# Reading the interface between a nanobody and a PTS sugar transporter subunit IIA

An arginine on one of the target's helices lends a long, positively charged side chain to a site that also contains histidines, a lysine and several greasy residues. The target is PTS sugar transporter subunit IIA from a Bacillota bacterium, and the binder is a 124-residue nanobody. All structures here are predictions, and every binding outcome is computed from them, not measured.

Target sequence: MIKVANYISLDRVFLFEEEKDKDTIIRKLCESIALSENITHPQKFTEDILKREKIMSTGIGLGIAIPHTKSEHVKDITIALGVSPSGIEWESLDGKPVHFIVMIAANVSQHNDYLKILAKVALVLKSEKKRNLLIHAGSPKAIYEVFSTL

Starting nanobody: QVQLVESGGGLVQPGGSLRLSCAASGFTLGSYHMGWFRQDPGKEREFVAALTSIYGKTAYADSVKGRFTISRDNAKNTLYLQMNNPKPEDTAVYYCARLDRPIPDIDPSFYAYWGQGTQVTVSS

Predicted starting complex, target first:
Amino acid sequence: MIKVANYISLDRVFLFEEEKDKDTIIRKLCESIALSENITHPQKFTEDILKREKIMSTGIGLGIAIPHTKSEHVKDITIALGVSPSGIEWESLDGKPVHFIVMIAANVSQHNDYLKILAKVALVLKSEKKRNLLIHAGSPKAIYEVFSTL
Amino acid sequence: QVQLVESGGGLVQPGGSLRLSCAASGFTLGSYHMGWFRQDPGKEREFVAALTSIYGKTAYADSVKGRFTISRDNAKNTLYLQMNNPKPEDTAVYYCARLDRPIPDIDPSFYAYWGQGTQVTVSS
């Protein structure tokens, strides 16, 4: 059983109360992932994430965005999580703001694990109860604790 | 059984136009994310365009944006790629593909079903 929380640490969890800019939020999450020992080239990793997002928004509906990449500049799967109670314009498939941003970085060799994690994140966040717990958690630590039970 | 059959390929002059069709059978085309990919001999498949399922959002590779248009006709269960102002570098085998995952994507490894392909040749 894959637990998504195994790939997150508290220093990669964010509450975005005032920030509304998609590019700024993506770069902040990339920064947090790049501080891990799993990123060999922070700038190129960030470019890989932005390149994927530019071609097709990862805002899949229900207030969820999953910016992601398989990159040679990532040694192992690493995840960052952001919550925006007020919502961020993300050009989502359903035309609605995004409140939950889960960034997933993986190595090019980790295709199967990467697919399982993408599927698990989407499944976990389909629960309205879990989305409500996250949006009302109030701090990065509380968000991390809620997500860890998932 | 799921089937995707491309047609409409052929020789086209630079600056002309060509419309590729992908007839789908065994499933409702509008219920899935769909894509067009292309491949030169000896190279990996390259993303060209995608159309999302219910919401109908489109995405394009930078190299074709503004020249190619992806669309579908749900009544005919057919996906299209309108290729306007083609260039010699657009010469390739073009594939229609179906994505079986809820997250739309441009990575061909996420696509489960593929057509046989149709050759497009843009004369120089």

Residues are numbered sequentially along each chain, not by an antibody scheme. In the starting model, the binder's CDR2 loop lies against target Ile55, Met56, Leu93 and Asp94. Its CDR3 loop reaches target Arg52, His68 and Lys70 and the helix bearing His111, Tyr114 and Leu115. Each step makes one replacement in the parent sequence, meaning the best design so far, and is judged against it.

## Step 1: Y55F

Problem: Binder Tyr55, in CDR2, rests against the target's loop residues Leu93 and Asp94. Is Y55F predicted to strengthen binding?

Solution: No, predicted binding gets weaker, and the variant has no reliable docked arrangement. Only the hydroxyl is removed, so a polar tip may be useful beside target Asp94, although the tyrosine shows no hydrogen bond to it. The parent sequence stays.

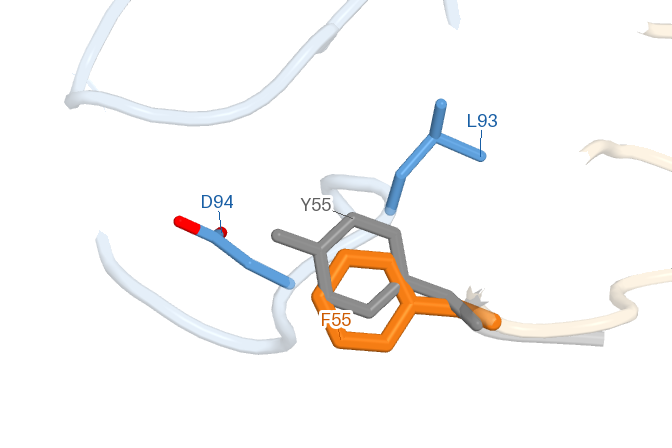
Y55F beside target Leu93 and Asp94, with the old side chain in gray, the new one in orange and target residues in blue. In every panel, a dashed line is a polar contact in that particular model; the description keeps to bonds found in a majority of the models.

## Step 2: F110K

Problem: Binder Phe110, in CDR3, lies against target His111, Tyr114 and Leu115. What does F110K do to the modelled strength of the complex?

Solution: It weakens it greatly, and the binder can no longer be placed with confidence. This largely nonpolar helix face probably suits a flat ring much better than a charge that needs water around it. Phe110 is retained.

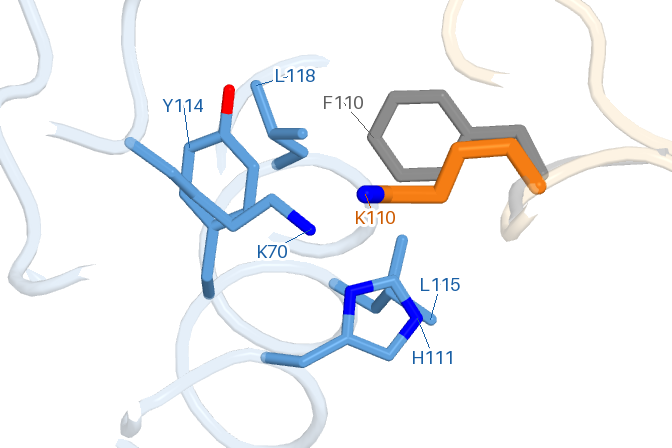
F110K laid onto the earlier design's pose, with target Lys70, His111, Tyr114, Leu115 and Leu118.

## Step 3: Y55R

Problem: Arginine takes the place of binder Tyr55, the neighbor of target Leu93 and Asp94. What is the computed verdict on Y55R?

Solution: Neutral. Arg55 leans on the same target residues, with no salt bridge to Asp94. Since arginine is tolerated and phenylalanine is not, a large side chain with a polar end may matter more than a ring. The parent sequence keeps tyrosine.

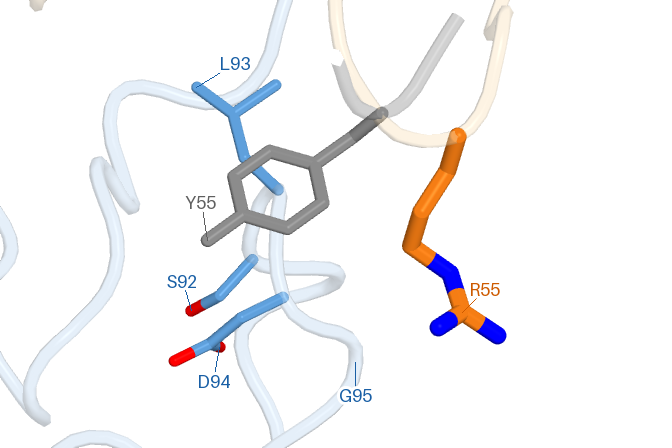
Y55R beside target Ser92, Leu93, Asp94 and Gly95.

## Step 4: S109Y

Problem: Binder Ser109, in CDR3, only grazes target Lys70 and His111. Is the S109Y variant expected to bind worse?

Solution: No, it is expected to bind better. Tyr109 settles against target His111, plausibly covering surface that serine is too small to reach. The gain comes even though binder Phe110 loses touch with His111 and binder Thr52 with target Leu93. S109Y joins the parent sequence.

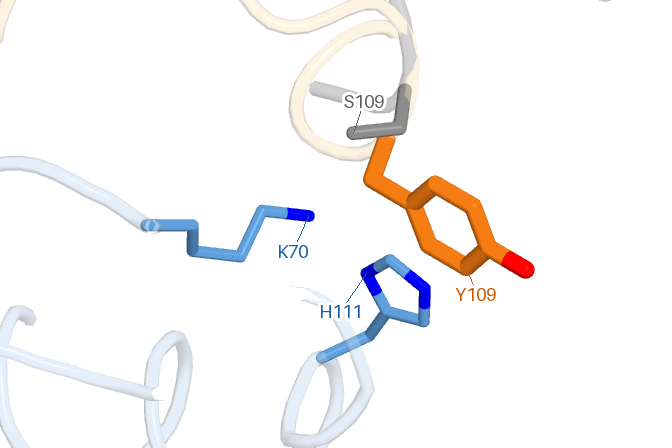
S109Y beside target Lys70 and His111.

## Step 5: D105N

Problem: Binder Asp105, in CDR3, forms a salt bridge with target Arg52 and a hydrogen bond to target His68. Classify D105N as predicted to enhance affinity, reduce it or leave it alone.

Solution: Strongly affinity-reducing in the prediction, with no dependable pose. Asparagine has nearly the same shape but no charge, which points to the pairing with Arg52 as the important feature. Asp105 stays.

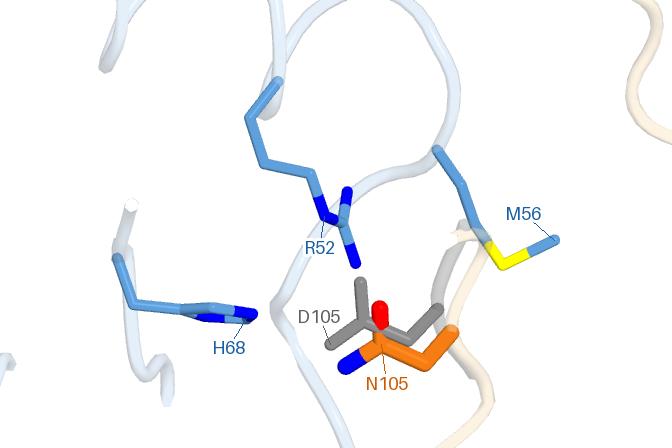
D105N beside target Arg52, Met56 and His68.

## Step 6: D105S

Problem: Serine replaces binder Asp105, the partner of target Arg52 and His68. Does D105S strengthen the modelled binding?

Solution: No, modelled binding gets much weaker, and the binder's placement is uncertain. A short, neutral hydroxyl presumably supplies neither the reach nor the charge of the carboxylate. The replacement is dropped.

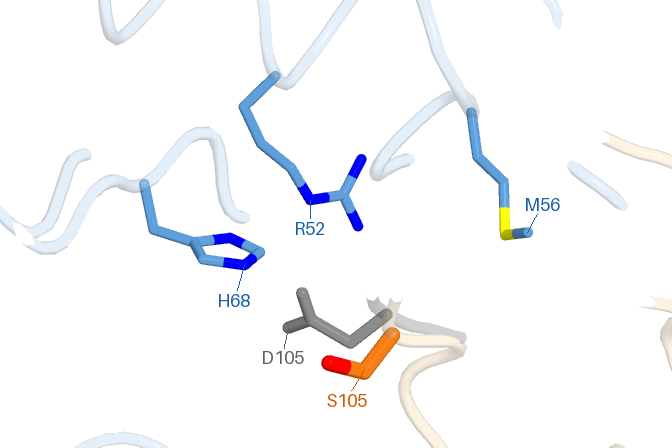
D105S beside target Arg52, Met56 and His68.

## Step 7: L99N

Problem: Binder Leu99, near the base of CDR3, has no lasting contact with the target. What does L99N do to the predicted strength of the complex?

Solution: It strengthens it greatly. Asn99 makes no lasting contact either, but the interface shifts elsewhere. Binder Thr52 now meets target Met56 and Leu93, and binder Asp105 adds close packing to its salt bridge with target Arg52. Meanwhile, binder Phe47 leaves target Ile55, and binder Ile106 leaves Arg52.

The replacement may alter how CDR3 sits, though the contacts alone do not explain so large a gain. L99N is carried forward alongside S109Y.

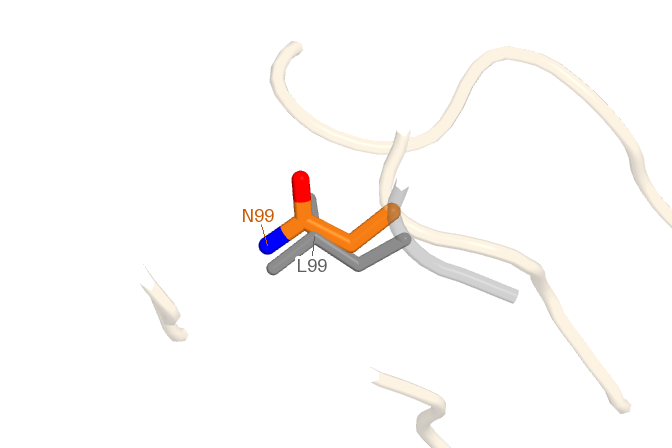
L99N, with no target residue close enough to be drawn.

## Step 8: A50L

Problem: Binder Ala50, in CDR2, just brushes target Met56. What is the computed verdict on A50L?

Solution: Beneficial. Leu50 packs against the methionine, and the longer nonpolar side chain probably fills space that a methyl group leaves open. The parent sequence now carries A50L, L99N and S109Y.

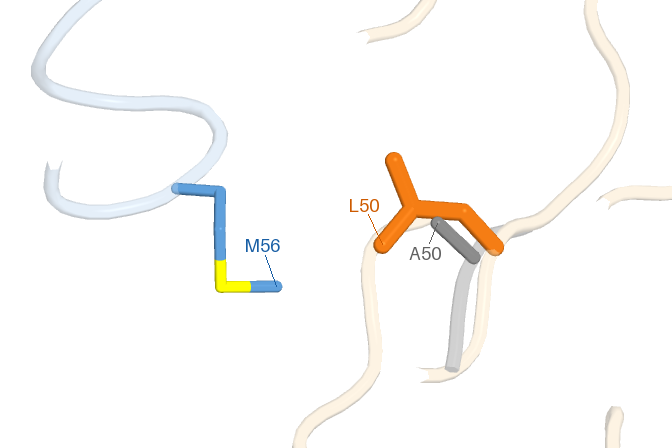
A50L beside target Met56.

## Step 9: Y109S

Problem: Binder Tyr109, which rests on target His111, returns to serine. Is the Y109S variant predicted to bind worse?

Solution: Yes, the prediction is worse. Ser109 touches His111 and even hydrogen-bonds to it, while binder Ala59 loses its contact with target Ile55. The new bond apparently cannot make up for the ring's broad surface. Tyr109 remains.

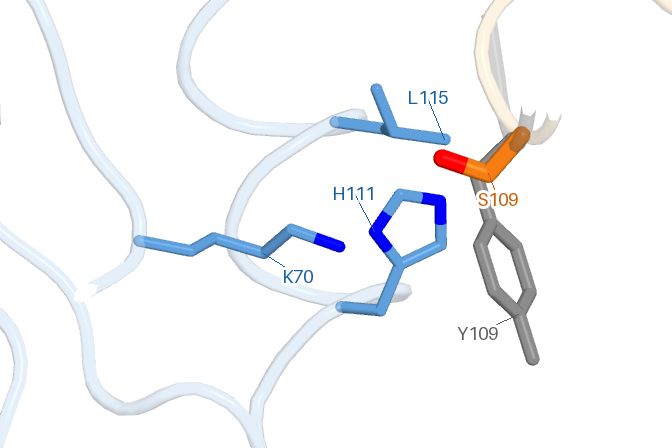
Y109S beside target Lys70, His111 and Leu115.

## Step 10: Y109F

Problem: Phenylalanine replaces binder Tyr109 next to target His111. Classify the expected effect of Y109F on affinity.

Solution: Neutral, as modelled. Phe109 lies against His111 just as tyrosine does, suggesting that the ring does the work and the hydroxyl is dispensable. Compare binder position 55, where the same replacement is costly. The parent sequence is unchanged.

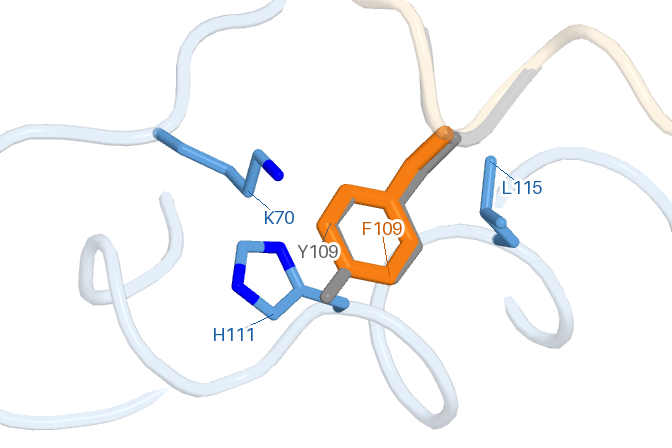
Y109F beside target Lys70, His111 and Leu115.

## Step 11: F110K

Problem: In the current parent sequence, binder Phe110 sits against target Tyr114, Leu115 and Leu118. Is F110K predicted to strengthen binding in this setting?

Solution: No, predicted binding gets far weaker, again without a trustworthy pose. The replacements adopted since step 2 do not rescue lysine, probably because this hydrophobic patch offers its charge no partner. Phe110 stays.

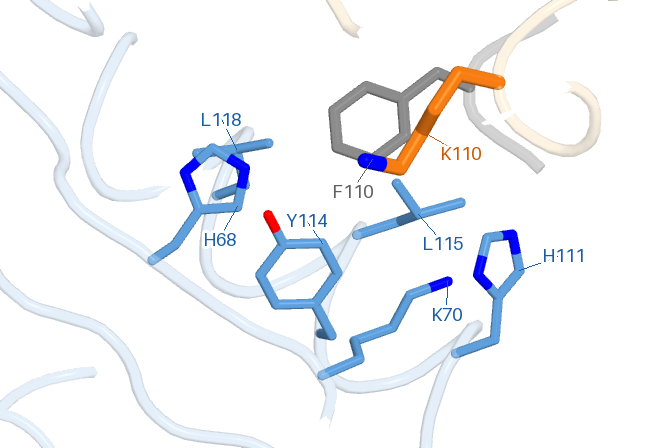
F110K beside target His68, Lys70, His111, Tyr114, Leu115 and Leu118.

## Step 12: K57M

Problem: Binder Lys57, in CDR2, lies along target Leu93. What does K57M do to the computed strength of the complex?

Solution: It weakens it sharply. Met57 keeps the contact with Leu93 and adds one with target Met56, so the contacts do not account for the loss. Lysine's charged end may help by facing water or through longer-range attraction. The replacement is not kept.

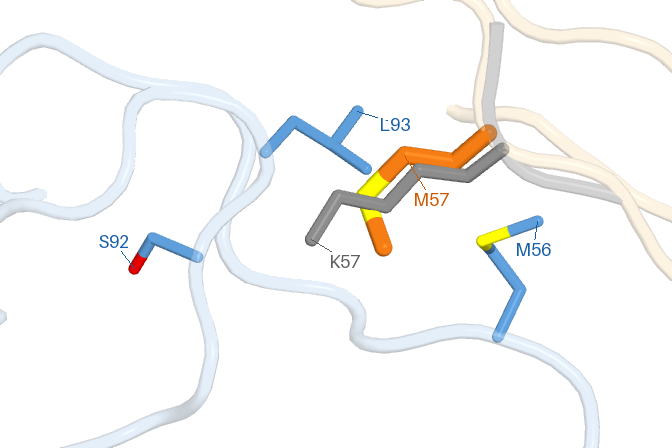
K57M beside target Met56, Ser92 and Leu93.

## Step 13: D105W

Problem: Binder Asp105 is pressed against target Arg52, forming a salt bridge with it and a hydrogen bond with target His68. What is the predicted verdict on D105W?

Solution: Highly detrimental, and no convincing docked structure emerges. Tryptophan removes the charge and may also crowd the site. With small, similar-sized and bulky neutral residues all faring badly, the missing carboxylate is the simplest shared explanation. Asp105 is retained.

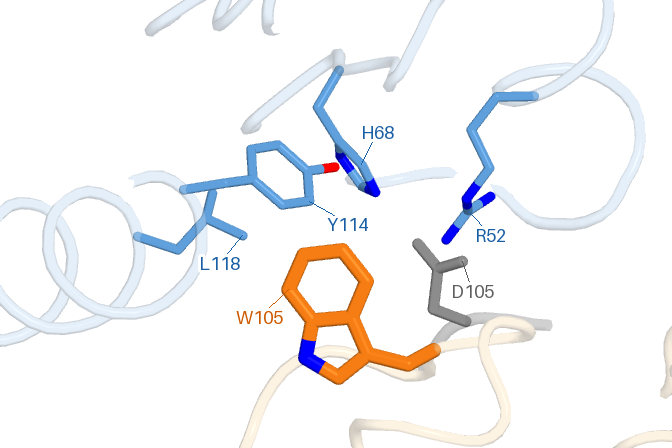
D105W beside target Arg52, His68, Tyr114 and Leu118.

## Step 14: K57I

Problem: Branched isoleucine replaces binder Lys57, which contacts target Leu93. Is the K57I variant expected to bind worse?

Solution: Yes, it is expected to bind far worse. Like methionine, Ile57 touches both target Met56 and Leu93. Differently shaped hydrophobic residues give the same result, which suggests that lysine's charge or polarity matters, though it forms no salt bridge with the target. Lys57 stays.

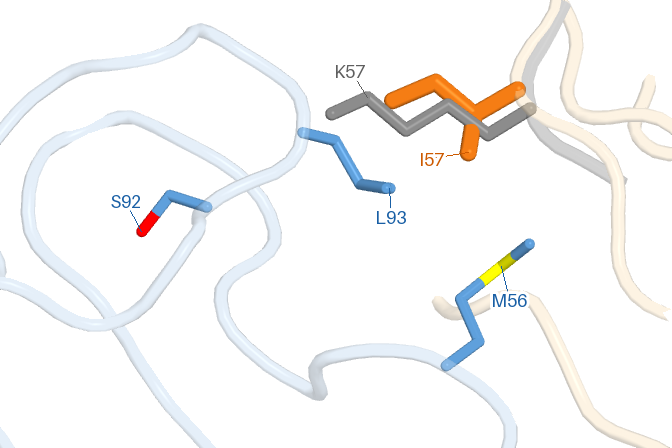
K57I beside target Met56, Ser92 and Leu93.

## Step 15: Y109Q

Problem: Glutamine replaces binder Tyr109, whose ring lies on target His111. Classify Y109Q by its predicted effect on affinity.

Solution: Affinity-reducing, by the prediction. Gln109 stays against His111 and hydrogen-bonds to both it and target Lys70. As with serine, these bonds seem to be worth less than an aromatic face, perhaps because they merely replace bonds to water. The parent sequence keeps Tyr109.

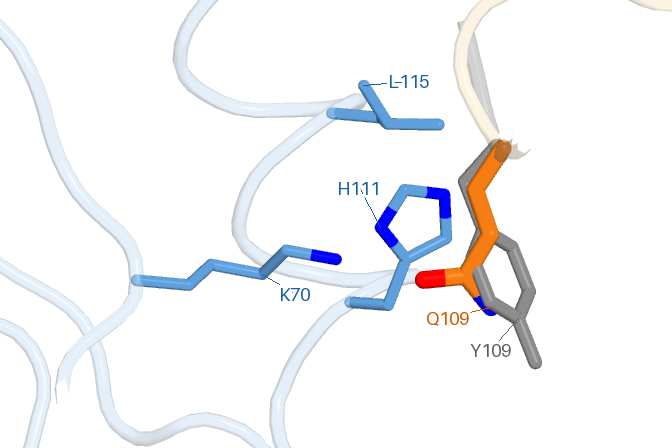
Y109Q beside target Lys70, His111 and Leu115.

## Step 16: T58E

Problem: Binder Thr58, in CDR2, makes only glancing contact with target Met56. Does T58E strengthen the computed binding?

Solution: No, computed binding stays about the same. Glu58 also just skims Met56, and neighboring binder Ala59 loses contact with target Ile55. The position is probably too peripheral for the added charge to matter. Thr58 remains.

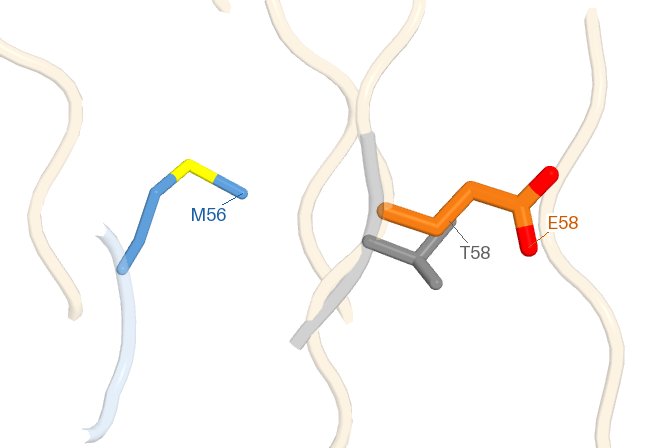
T58E beside target Met56.

## Step 17: P102A

Problem: Binder Pro102, in CDR3, sits against target Ala122. What does P102A do to the modelled strength of the complex?

Solution: Nothing notable. Ala102 only lightly touches target Ile60 and Ala122, so neither proline's packing nor its rigidity appears essential. The parent sequence keeps Pro102.

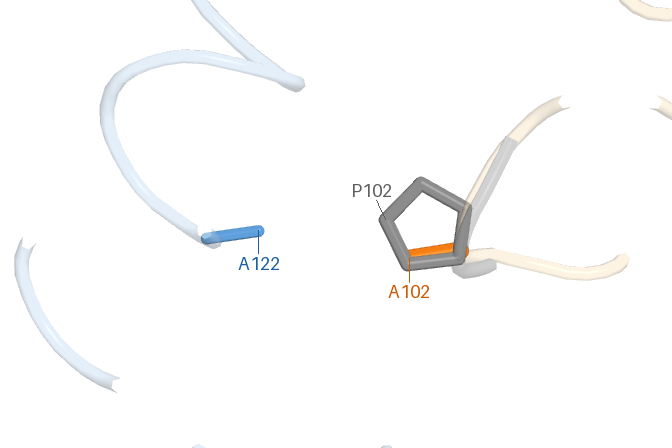
P102A beside target Ile60 and Ala122.

## The resulting design

The best design combines A50L, L99N and S109Y. It is predicted to bind far better than the starting nanobody, and its interface is modelled with confidence.

Best sequence: QVQLVESGGGLVQPGGSLRLSCAASGFTLGSYHMGWFRQDPGKEREFVALLTSIYGKTAYADSVKGRFTISRDNAKNTLYLQMNNPKPEDTAVYYCARNDRPIPDIDPYFYAYWGQGTQVTVSS

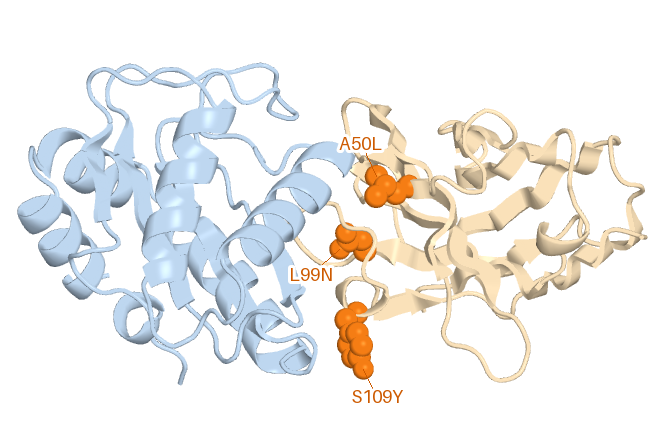
The whole final complex, with the target in pale blue, the binder in pale orange and side chains that differ from the start as orange spheres.

## What this target wants from a binder

In CDR3, the predictions favor aspartate at binder position 105, facing target Arg52 and His68, and phenylalanine at 110, against target Tyr114, Leu115 and Leu118. They favor an aromatic ring at 109, either tyrosine or phenylalanine, to cover target His111. Asparagine is preferred to leucine at 99, apparently for an indirect reason.

In CDR2, they favor leucine at binder position 50 against target Met56, lysine at 57 beside target Leu93, and a large, polar-tipped residue at 55 beside target Leu93 and Asp94.

Other modelled contacts go untested, including the salt bridge from binder Asp107 to target Lys70 and the backbone hydrogen bond from binder Pro104 to target Arg52. Binder positions 58 and 102 each tolerate the one replacement tried.

The predictions argue against neutral residues at binder position 105, lysine at 110, phenylalanine at 55, hydrophobic replacements at 57, and trading the ring at 109 for a smaller hydrogen-bonding side chain.